Student: Which part of the target does this binder cover? The target is the 5'-Nucleotidase C-terminal domain-containing protein from Flavobacteriales bacterium, and its sequence is: MIKNVIFLLFFIFFTSCKDNSQNYKKQYLNSLIEVNTHEDSLINVFIEPYKTSIESEMNEIISFTKSDLIKNKPVGNLGNFVTNLCLSYAEADICIMNNGGLRSSINKGNITVGMIYELMPFENELVIVELSKIDFFEMLHHIIIEKGGEPISGVKVVATNNEIIDYKPKFNFEKKQKIKILTSDYLADKKEFFKNKEQIKIGIKLRDAIINYCRNNDTIFTKVDDRIKIINDEK
The binder is a 75-residue minibinder, and its starting sequence is: MSEKKKKAIKILQKALQRLDSQLDLIEKELQELADEDDNDDDDDDDDDQELEQMYNKLFRLKFLIIAAIEKILSS

Here is the predicted structure of the unmutated complex.
Amino acid sequence: MIKNVIFLLFFIFFTSCKDNSQNYKKQYLNSLIEVNTHEDSLINVFIEPYKTSIESEMNEIISFTKSDLIKNKPVGNLGNFVTNLCLSYAEADICIMNNGGLRSSINKGNITVGMIYELMPFENELVIVELSKIDFFEMLHHIIIEKGGEPISGVKVVATNNEIIDYKPKFNFEKKQKIKILTSDYLADKKEFFKNKEQIKIGIKLRDAIINYCRNNDTIFTKVDDRIKIINDEK
Amino acid sequence: MSEKKKKAIKILQKALQRLDSQLDLIEKELQELADEDDNDDDDDDDDDQELEQMYNKLFRLKFLIIAAIEKILSS
């Protein structure tokens, strides 16, 4: 069953007189919308009978959160919520996501289907990618050192601003253990440490995993913890 | 299934294919923008707001089209 959404919004500009690439992209996307205006009217005739049913499904209450679920760095409870539930869904060692893919917060109270569509409007699918030791440490360096923290579950990491100090649990690299990373197909296609690696498809969209988890868990109370701990060498 | 239903599904499927292409482009742009600059001066940008509004509008249309196709096929 297909569901639709109400939306949210933000933009960033570069400096004015020289960088027209952002404006060119904006004009290109606007022209795509304008070209389809007549077809939208015709298509609207076909879709009108179903709008009420879809709106009712979006308003379905599927869970309750005791706290606001928000993004934050180095750790946020929204990222913890999403990555924790994903690990409960598949057999992997670690789950990572990107904060940029989490498009809204969830306020304390009832959680509706529509709120999950606002949180994750993208059609990203869950995949597992197996990493060697080298690629695993490149992943941690990227998440913690380069990005200052991204959603992660399955490992606790201690770092300075410049280097990874420790992580737990330890993996058995002497026996050439591969680390199973659960993530989105978006990240698996984009990140260098995933490049040219097989993606093992779980067969579910990230959004549907969140919805299913909410339906099976009447109450959510995910907290910020110290899974990423940044220490300062200075006093 | 009637010829009118077959024509309606074909029109809707063509529209769905075009919407999927547009949504994929916009998604990549939205996620790249958030990834590139995740610390300061980011709350005030009207271009991200417009792009996200466009995504959500097109995504809503996609889901309505899929629901219509499913209903026609099951009728």
């Amino acid at each position: 069953m297909i569901k639709n959404v109400i939306f949210l919004l933000f933009f960033i500009f570069f400096t004015s007189c020289k960088d027209n690439s952002q404006n060119y992209k904006k004009q290109y996307l606007n022209s795509l919308i304008e070209v389809n205006t007549h077809e939208d009217s015709l298509i609207n005739v076909f879709i009108e009978p179903y709008k009420t049913s879809i709106e009712s499904e979006m308003n379905e209450i599927i869970s309750f959160t005791k706290s606001d679920l928000i993004k934050n760095k180095p750790v946020g409870n929204l990222g913890n919520f999403v990555t924790n539930l994903c690990l409960s869904y598949a057999e992997a060692d670690i789950c990572i996501m990107n904060n940029g893919g989490l498009r809204s917060s969830i306020n304390k109270g009832n959680i509706t289907v529509g709120m999950i569509y606002e949180l994750m409007p993208f059609e990203n699918e869950l995949v597992i990618v197996e990493l060697s030791k080298i690629d695993f440490f490149e992943m941690l360096h990227h998440i913690i050192i380069e990005k200052g923290g991204e959603p992660i579950s399955g490992v606790k990491v201690v770092a300075t601003n410049n280097e990874i100090i420790d992580y737990k649990p330890k993996f058995n690299f002497e026996k050439k253990q591969k680390i199973k990373i659960l993530t989105s197909d978006y990240l698996a296609d984009k990140k260098e440490f995933f490049k040219n690696k097989e993606q093992i498809k779980i067969g579910i969209k990230l959004r549907d995993a969140i919805i299913n988890y909410c339906r099976n868990n009447d109450t959510i109370f995910t907290k910020v913890d110290d899974r990423i701990k940044i220490i300062n060498d200075e006093k | 299934m009637s010829e009118k239903k077959k024509k309606a599904i074909k029109i809707l499927q063509k529209a769905l294919q075009r919407l999927d292409s547009q949504l994929d482009l916009i998604e990549k742009e939205l996620q790249e923008l958030a990834d590139e600059d995740d610390n300061d001066d980011d709350d005030d940008d009207d271009d991200d707001q417009e792009l996200e509004q466009m995504y959500n509008k097109l995504f809503r249309l996609k889901f309505l089209i899929i629901a219509a196709i499913e209903k026609i096929l099951s009728s």

Tutor: Mostly a greasy strip along the target's helices, with a charged rim. The target's Leu29, Leu32, Ile33, Ile43, Phe46, Ile47, Tyr50 and Ile54 form the strip, and Pro121 and Phe122 add a nonpolar patch on a loop. Around them sit charged target residues such as Lys25, Glu39, Arg103, Lys147 and Lys190. The binder is two helices joined by a very acidic loop, and both helices lie against the strip. Everything said here about structure and binding comes from computation; none of it has been measured in a laboratory.

Student: Step 1 puts leucine in place of the binder's Ile11, on helix 1. Ile11 has no lasting contact with the target. Does the swap matter?

Tutor: It is predicted to be harmless, with affinity level with the start, so the starting design remains the current lead. Leu11 now rests against the target's Phe46, and the modelled pose shifts a little. One nonpolar side chain replaces another of equal size, which probably explains the small effect.

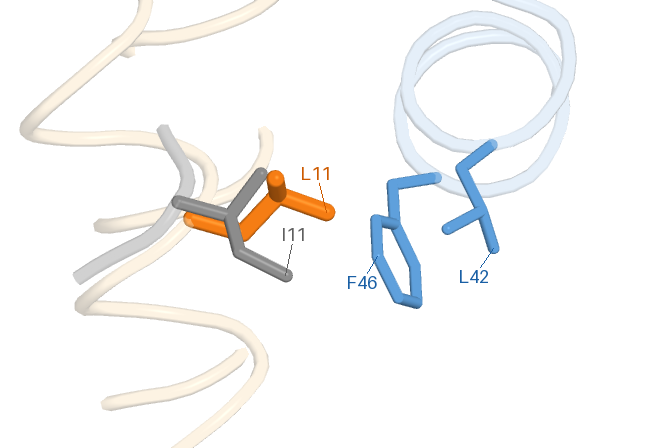
Leucine in place of the binder's Ile11, with the old side chain in gray, the new one in orange and the target's Leu42 and Phe46 in blue. In every panel, a dashed line is a polar contact in that particular model; the description keeps to bonds found in a majority of the models.

Student: Step 2 puts glutamate in place of Ala67, on helix 2. The alanine sits against the target's Tyr50. What does a charge do there?

Tutor: Predicted affinity is essentially unchanged, and the swap is not kept. Glu67 still touches Tyr50 and reaches Ile54 as well, but it also comes near the target's Glu57. The extra contact may be offset by repulsion between the two negative charges.

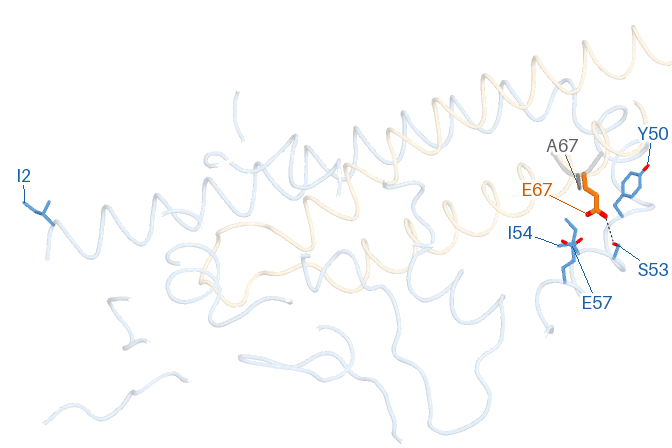
Glutamate in place of the binder's Ala67, with the target's Ile2, Tyr50, Ser53, Ile54 and Glu57.

Student: Step 3 puts valine in place of Asp46, at the start of helix 2. The aspartate makes no steady contact. Does losing its charge help?

Tutor: Not noticeably. The swap is predicted to be harmless, and the current lead stays as it is. Val46 finds no steady partner on the target either, which fits the flat result.

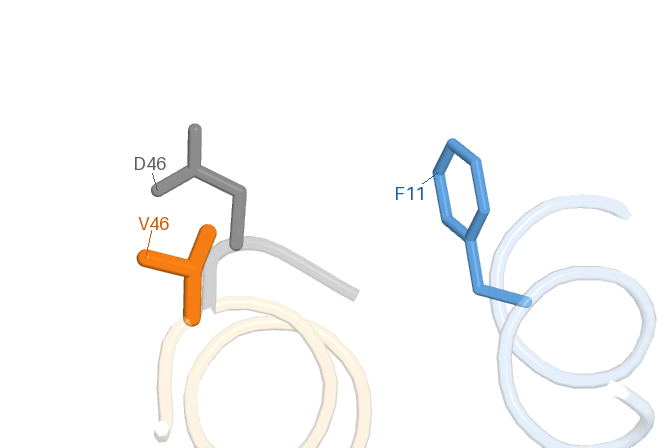
Valine in place of the binder's Asp46, with the target's Phe11.

Student: Step 4 works two residues along, with leucine in place of Asp48. This aspartate has no steady contact either. Is the result the same?

Tutor: No, this swap is predicted to be helpful: affinity is higher, and Leu48 is carried forward in the new current lead. Yet Leu48 only grazes the target's Arg103. Elsewhere, the binder's Asp35 gains a hydrogen bond to Asn98 while Glu27 loses one to Asn124. These contacts don't really explain the gain.

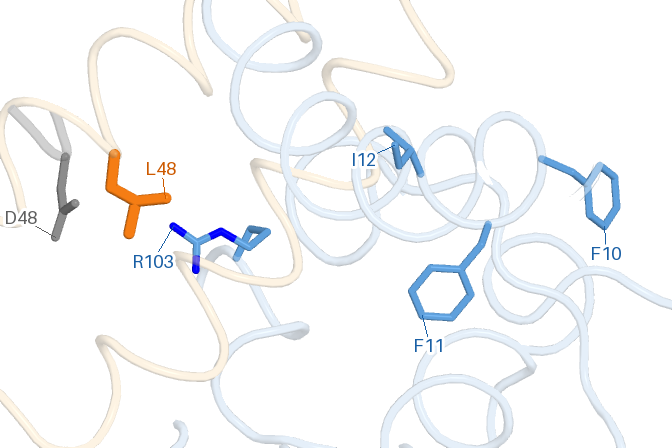
Leucine in place of the binder's Asp48, with the target's Phe10, Phe11, Ile12 and Arg103.

Student: Step 5 puts tyrosine in place of Phe63, on helix 2. The phenylalanine lies against the target's Ile54, Met58 and Tyr117. Can the site take a hydroxyl group?

Tutor: It seems so. Predicted affinity barely moves, and Phe63 stays in the current lead. Tyr63 keeps its contact with Ile54 but loses Met58 and Tyr117. The ring remains nonpolar over most of its surface, which may be enough to hold the balance.

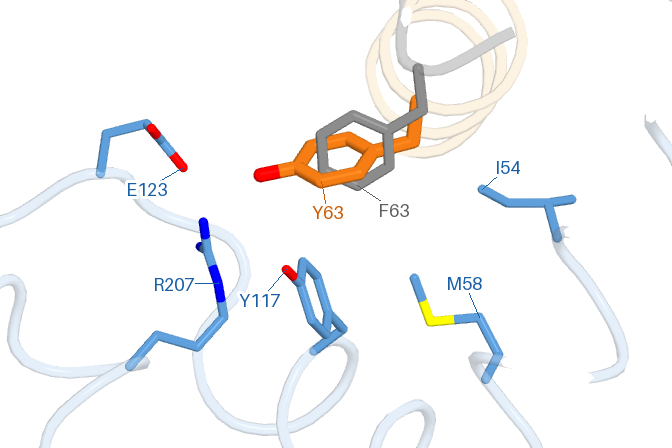
Tyrosine in place of the binder's Phe63, with the target's Ile54, Met58, Tyr117, Glu123 and Arg207.

Student: Step 6 has two swaps: valine in place of Ile11, which now touches Phe46, and leucine in place of Glu52, which forms a salt bridge with the target's Arg103. How does the pair do?

Tutor: Predicted affinity is lower, and neither swap is kept. Val11 still meets Phe46, while Leu52 lies against Arg103 and Phe122 without any charge to pair with the arginine. The binder's Tyr55 also loses its hydrogen bond to the backbone of Pro121. The lost salt bridge is a likely contributor, but the two swaps are not tested apart.

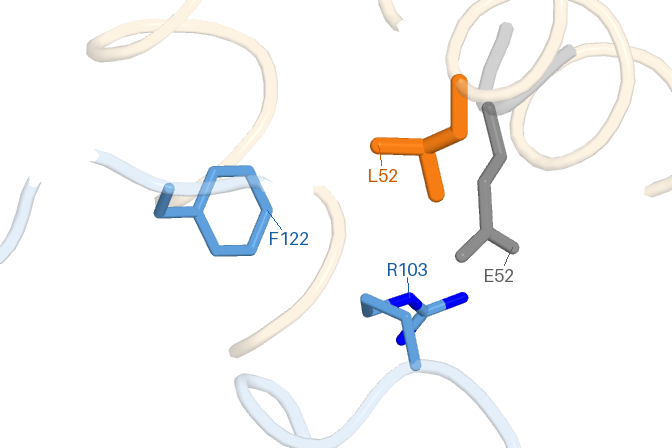
Leucine in place of the binder's Glu52, with the target's Arg103 and Phe122.

Student: Step 7 puts glutamine in place of Met54, which touches the target's Ile33, and tryptophan in place of Phe63, with its contacts to Ile54, Met58 and Tyr117. Is that too much change for the greasy strip?

Tutor: The pair is predicted to be harmless overall, and the current lead stands. That is a little surprising, because Gln54 has no steady contact and Trp63 just brushes Ile54. The contacts alone would suggest a loss, so they don't account for this result.

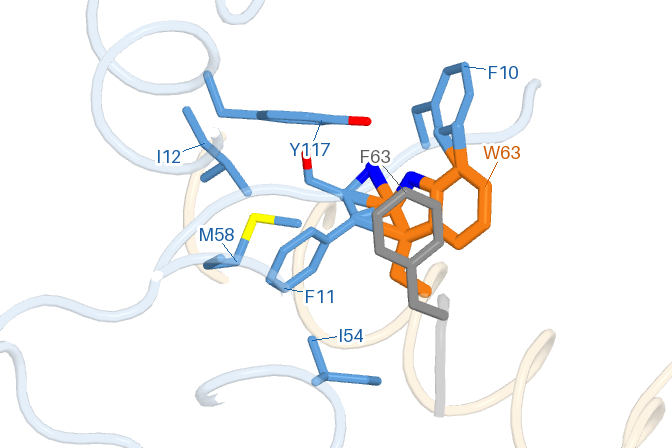
Tryptophan in place of the binder's Phe63, with the target's Phe10, Phe11, Ile12, Ile54, Met58 and Tyr117.

Student: Step 8 has three swaps. Glutamine comes in place of Glu27, which touches Phe122 and hydrogen-bonds to the backbone of Glu123. Leucine comes in place of Phe59, which lies against Tyr117, Glu123 and Arg207. Methionine comes in place of Phe63. What do they do together?

Tutor: Together they are predicted to be helpful, and all three are carried forward. Gln27 keeps its hydrogen bond and now also rests on Glu123. Leu59 touches Tyr117 and Pro121, and Met63 holds all three of the old contacts. Removing a negative charge beside the target's Glu123 may ease repulsion, though no single swap can be given the credit.

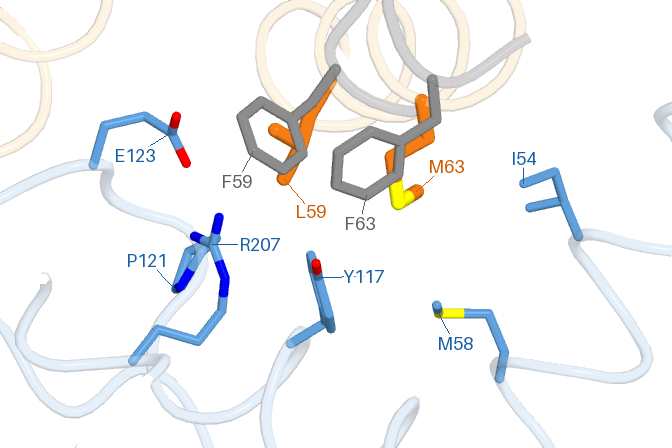
Leucine in place of the binder's Phe59 and methionine in place of Phe63, with the target's Ile54, Met58, Tyr117, Pro121, Glu123 and Arg207.

Student: Step 9 also has three, all on helix 1: glutamine in place of Ala8, which touches Phe46; glutamine in place of Glu29, which forms a salt bridge with Lys25; and lysine in place of Glu36, which has no steady contact. Does losing that salt bridge cost anything?

Tutor: Nothing visible in this combination. Predicted affinity holds steady, and the current lead is unchanged. Gln8 still meets Phe46, Gln29 only skims Ser21, Tyr24 and Tyr28, and Lys36 touches nothing steadily. Perhaps the bridge to Lys25 contributes little, but a small loss could be hidden by the other swaps.

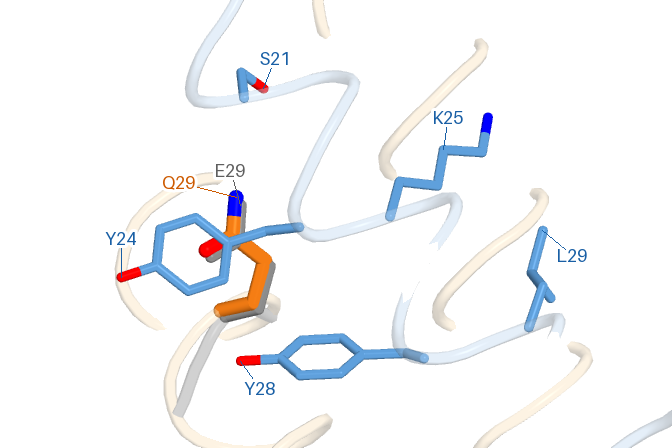
Glutamine in place of the binder's Glu29, with the target's Ser21, Tyr24, Lys25, Tyr28 and Leu29.

Student: Step 10 puts methionine in place of Ile26, which sits on the target's Leu29. Is a longer side chain better there?

Tutor: No better and no worse, by prediction, so Ile26 stays. Met26 reaches Tyr28 and Leu32, while the binder's Leu58 loses its contact with Ile33. One nonpolar contact seems to be traded for another.

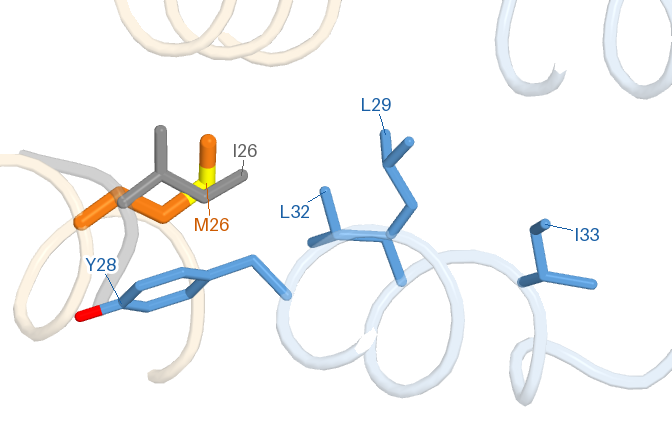
Methionine in place of the binder's Ile26, with the target's Tyr28, Leu29, Leu32 and Ile33.

Student: Step 11 puts isoleucine in place of Gln31, histidine in place of Tyr55 and isoleucine in place of Leu58. What do the old residues do?

Tutor: Gln31 touches Phe122 and Tyr186 and hydrogen-bonds to Asn124, and its backbone bonds to Tyr186. Tyr55 lies on Pro121 and Phe122 and bonds to the backbone of Pro121. Leu58 touches Ile33. With all three replaced, predicted affinity is much lower, and none is kept. Ile31 and His55 keep their nonpolar contacts but lose those hydrogen bonds, and Ile58 touches nothing steadily. The lost polar contacts probably contribute, but the blame cannot be divided among the three.

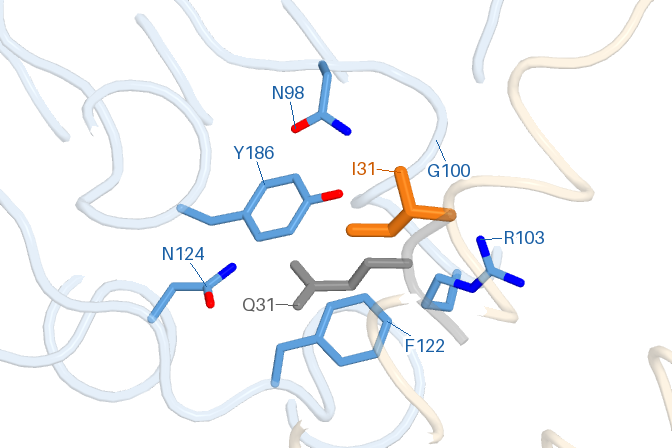
Isoleucine in place of the binder's Gln31, with the target's Asn98, Gly100, Arg103, Phe122, Asn124 and Tyr186.

Student: Step 12 has four swaps: aspartate in place of Glu32, which pairs with Lys190; phenylalanine in place of Asp40, a loop residue without steady contact; histidine in place of Asn56, which just grazes Pro121; and leucine in place of Ile65, which touches Ile43. Does this set fare any better?

Tutor: Yes, predicted affinity is higher, and all four join the current lead. Asp32 keeps the salt bridge to Lys190 and adds hydrogen bonds to Tyr186 through both its side chain and its backbone. Phe40 covers Lys71, Asn72, Lys73 and Asn99, His56 meets Glu118 and Pro121, and Leu65 makes only light contact with Ile43 and Ile47. The new contacts at 32, 40 and 56 plausibly help, but their shares are unknown.

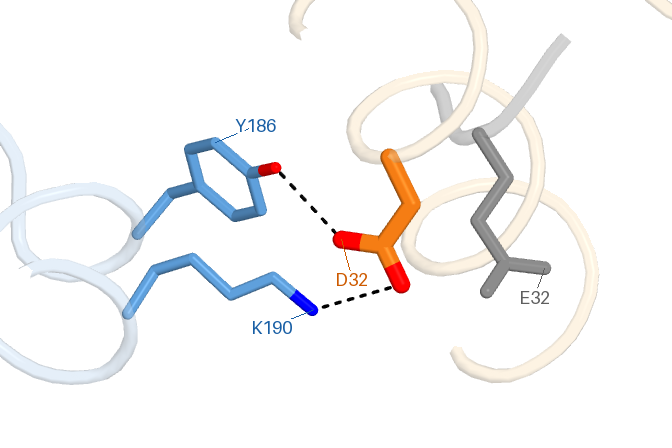
Aspartate in place of the binder's Glu32, with the target's Tyr186 and Lys190.

Student: Step 13 returns to position 11, with leucine in place of Ile11, which now touches Ile43. It adds threonine in place of Arg60, which only skims Ile54 and Glu55. Is anything gained?

Tutor: The pair is predicted to be harmless, and neither swap is kept. Leu11 moves onto Leu42 and Phe46, and Thr60 makes no steady contact. Arg60 had little hold on the target, so little is likely to be lost with it.

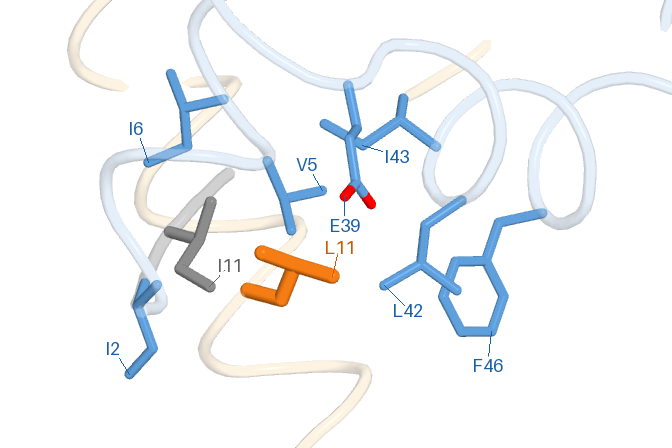
Leucine in place of the binder's Ile11, with the target's Ile2, Val5, Ile6, Glu39, Leu42, Ile43 and Phe46.

Student: Step 14 puts tryptophan in place of Phe40, which lies over Lys71, Asn72, Lys73 and Asn99. It also puts glycine in place of Leu51 and valine in place of Ile72, neither of which has a steady contact. Does the larger ring help?

Tutor: There is no clear sign of it. Predicted affinity stays about where it was, and the current lead keeps its residues. Trp40 covers the same four target residues, and the other two positions remain without steady contact. Tyr55 does lose its bond to the backbone of Pro121. One aromatic ring probably stands in for the other.

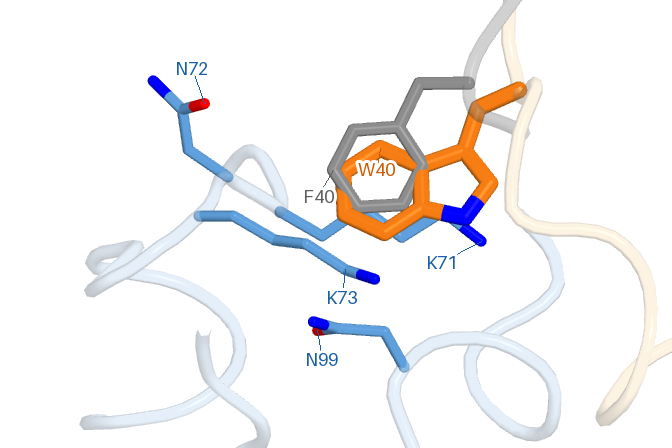
Tryptophan in place of the binder's Phe40, with the target's Lys71, Asn72, Lys73 and Asn99.

Student: Step 15 tries threonine in place of Arg60 again, this time with methionine in place of Asp44, a loop residue that has no steady contact. Does the new partner change the outcome?

Tutor: This time the pair is predicted to be helpful, and both swaps are carried forward. Met44 only grazes Arg103, and Thr60 touches nothing steadily. The pose shifts, however: Phe40 moves from Lys71, Asn72 and Lys73 onto Arg103, Asp41 pairs with Lys71, and Glu36 pairs with Lys190. The new salt bridges may account for the gain, but which swap brings them is not shown.

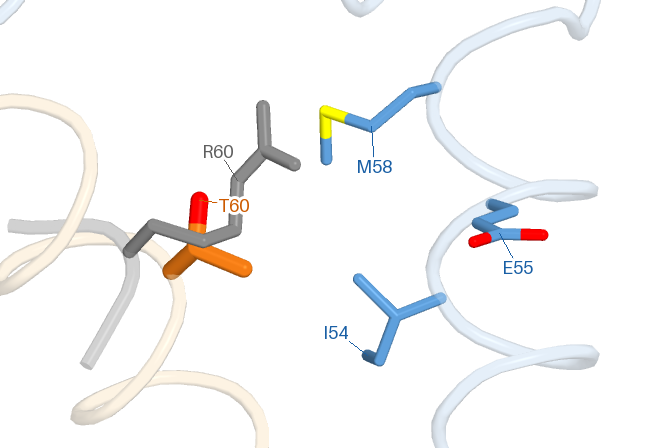
Threonine in place of the binder's Arg60, with the target's Ile54, Glu55 and Met58.

Student: Step 16 goes back to position 31, with valine alone in place of Gln31. The glutamine still touches Phe122 and Tyr186 and bonds to Asn124, and its backbone bonds to Tyr186. Can valine manage there?

Tutor: Poorly, it seems: the swap is predicted to be harmful, and Gln31 stays. Val31 still touches Phe122 and Tyr186 but loses both hydrogen bonds, and neighboring Asp32 loses its own bonds to Tyr186. Valine is shorter than glutamine, so it probably fills the site less well.

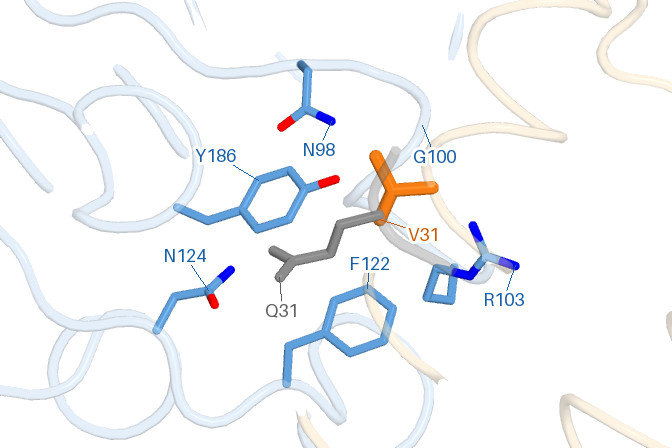
Valine in place of the binder's Gln31, with the target's Asn98, Gly100, Arg103, Phe122, Asn124 and Tyr186.

Student: Step 17 puts methionine in the same place. It cannot replace glutamine's hydrogen bond either, so does it fail too?

Tutor: No, it is predicted to be harmless, though no improvement, so Gln31 remains. Met31 touches Gly101 as well as Phe122 and Tyr186, and Asp32 gains contact with Tyr186. Methionine is about as long as glutamine, and that reach may make up for the lost hydrogen bonds.

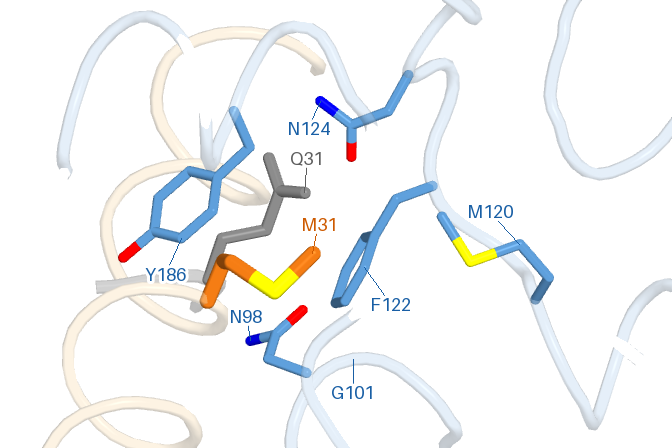
Methionine in place of the binder's Gln31, with the target's Asn98, Gly101, Met120, Phe122, Asn124 and Tyr186.

Student: So which design is the best overall?

Tutor: The one from step 15, whose predicted affinity is much higher than the start's. It carries Gln27, Asp32, Phe40, Met44, Leu48, His56, Leu59, Thr60, Met63 and Leu65, and its sequence is: MSEKKKKAIKILQKALQRLDSQLDLIQKELQDLADEDDNFDDDMDDDLQELEQMYHKLLTLKMLLIAAIEKILSS

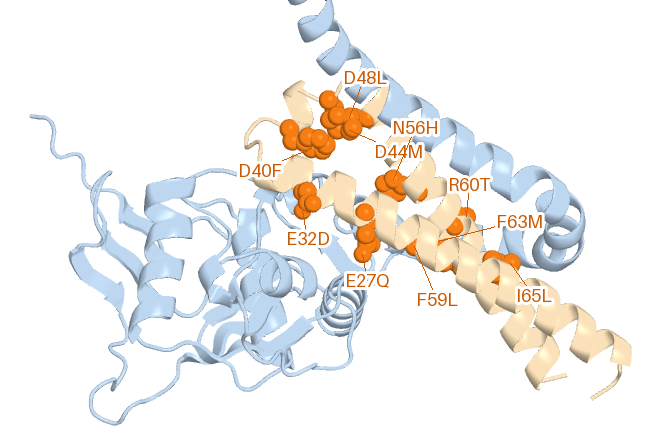
The whole final complex, with the target in pale blue, the binder in pale orange and the side chains that differ from the start as orange spheres.

Student: What does this target want from a binder, then?

Tutor: The predictions favor nonpolar side chains along the greasy strip. Positions 8, 12, 15, 26, 54, 63, 64, 67 and 68 line it, and several tolerate change: methionine serves at 26, and tyrosine at 63. Around that core, charge should match charge. Glu52 faces Arg103, Asp32 faces Lys190 and Tyr186, and the acidic residues at 35, 36, 38 and 41 face lysines. Leucine at 52 is best avoided, though it was tried only alongside another swap. Position 31 wants a long side chain, glutamine or methionine; valine is predicted to hurt, and isoleucine appears only in a set that does badly. Tyr55 looks worth keeping for Pro121 and Phe122, but that rests on the same set. At the loop, an aromatic residue at 40 suits the surface, phenylalanine and tryptophan doing about equally well. Leucine at 48 is the clearest single gain, even though its contacts don't say why.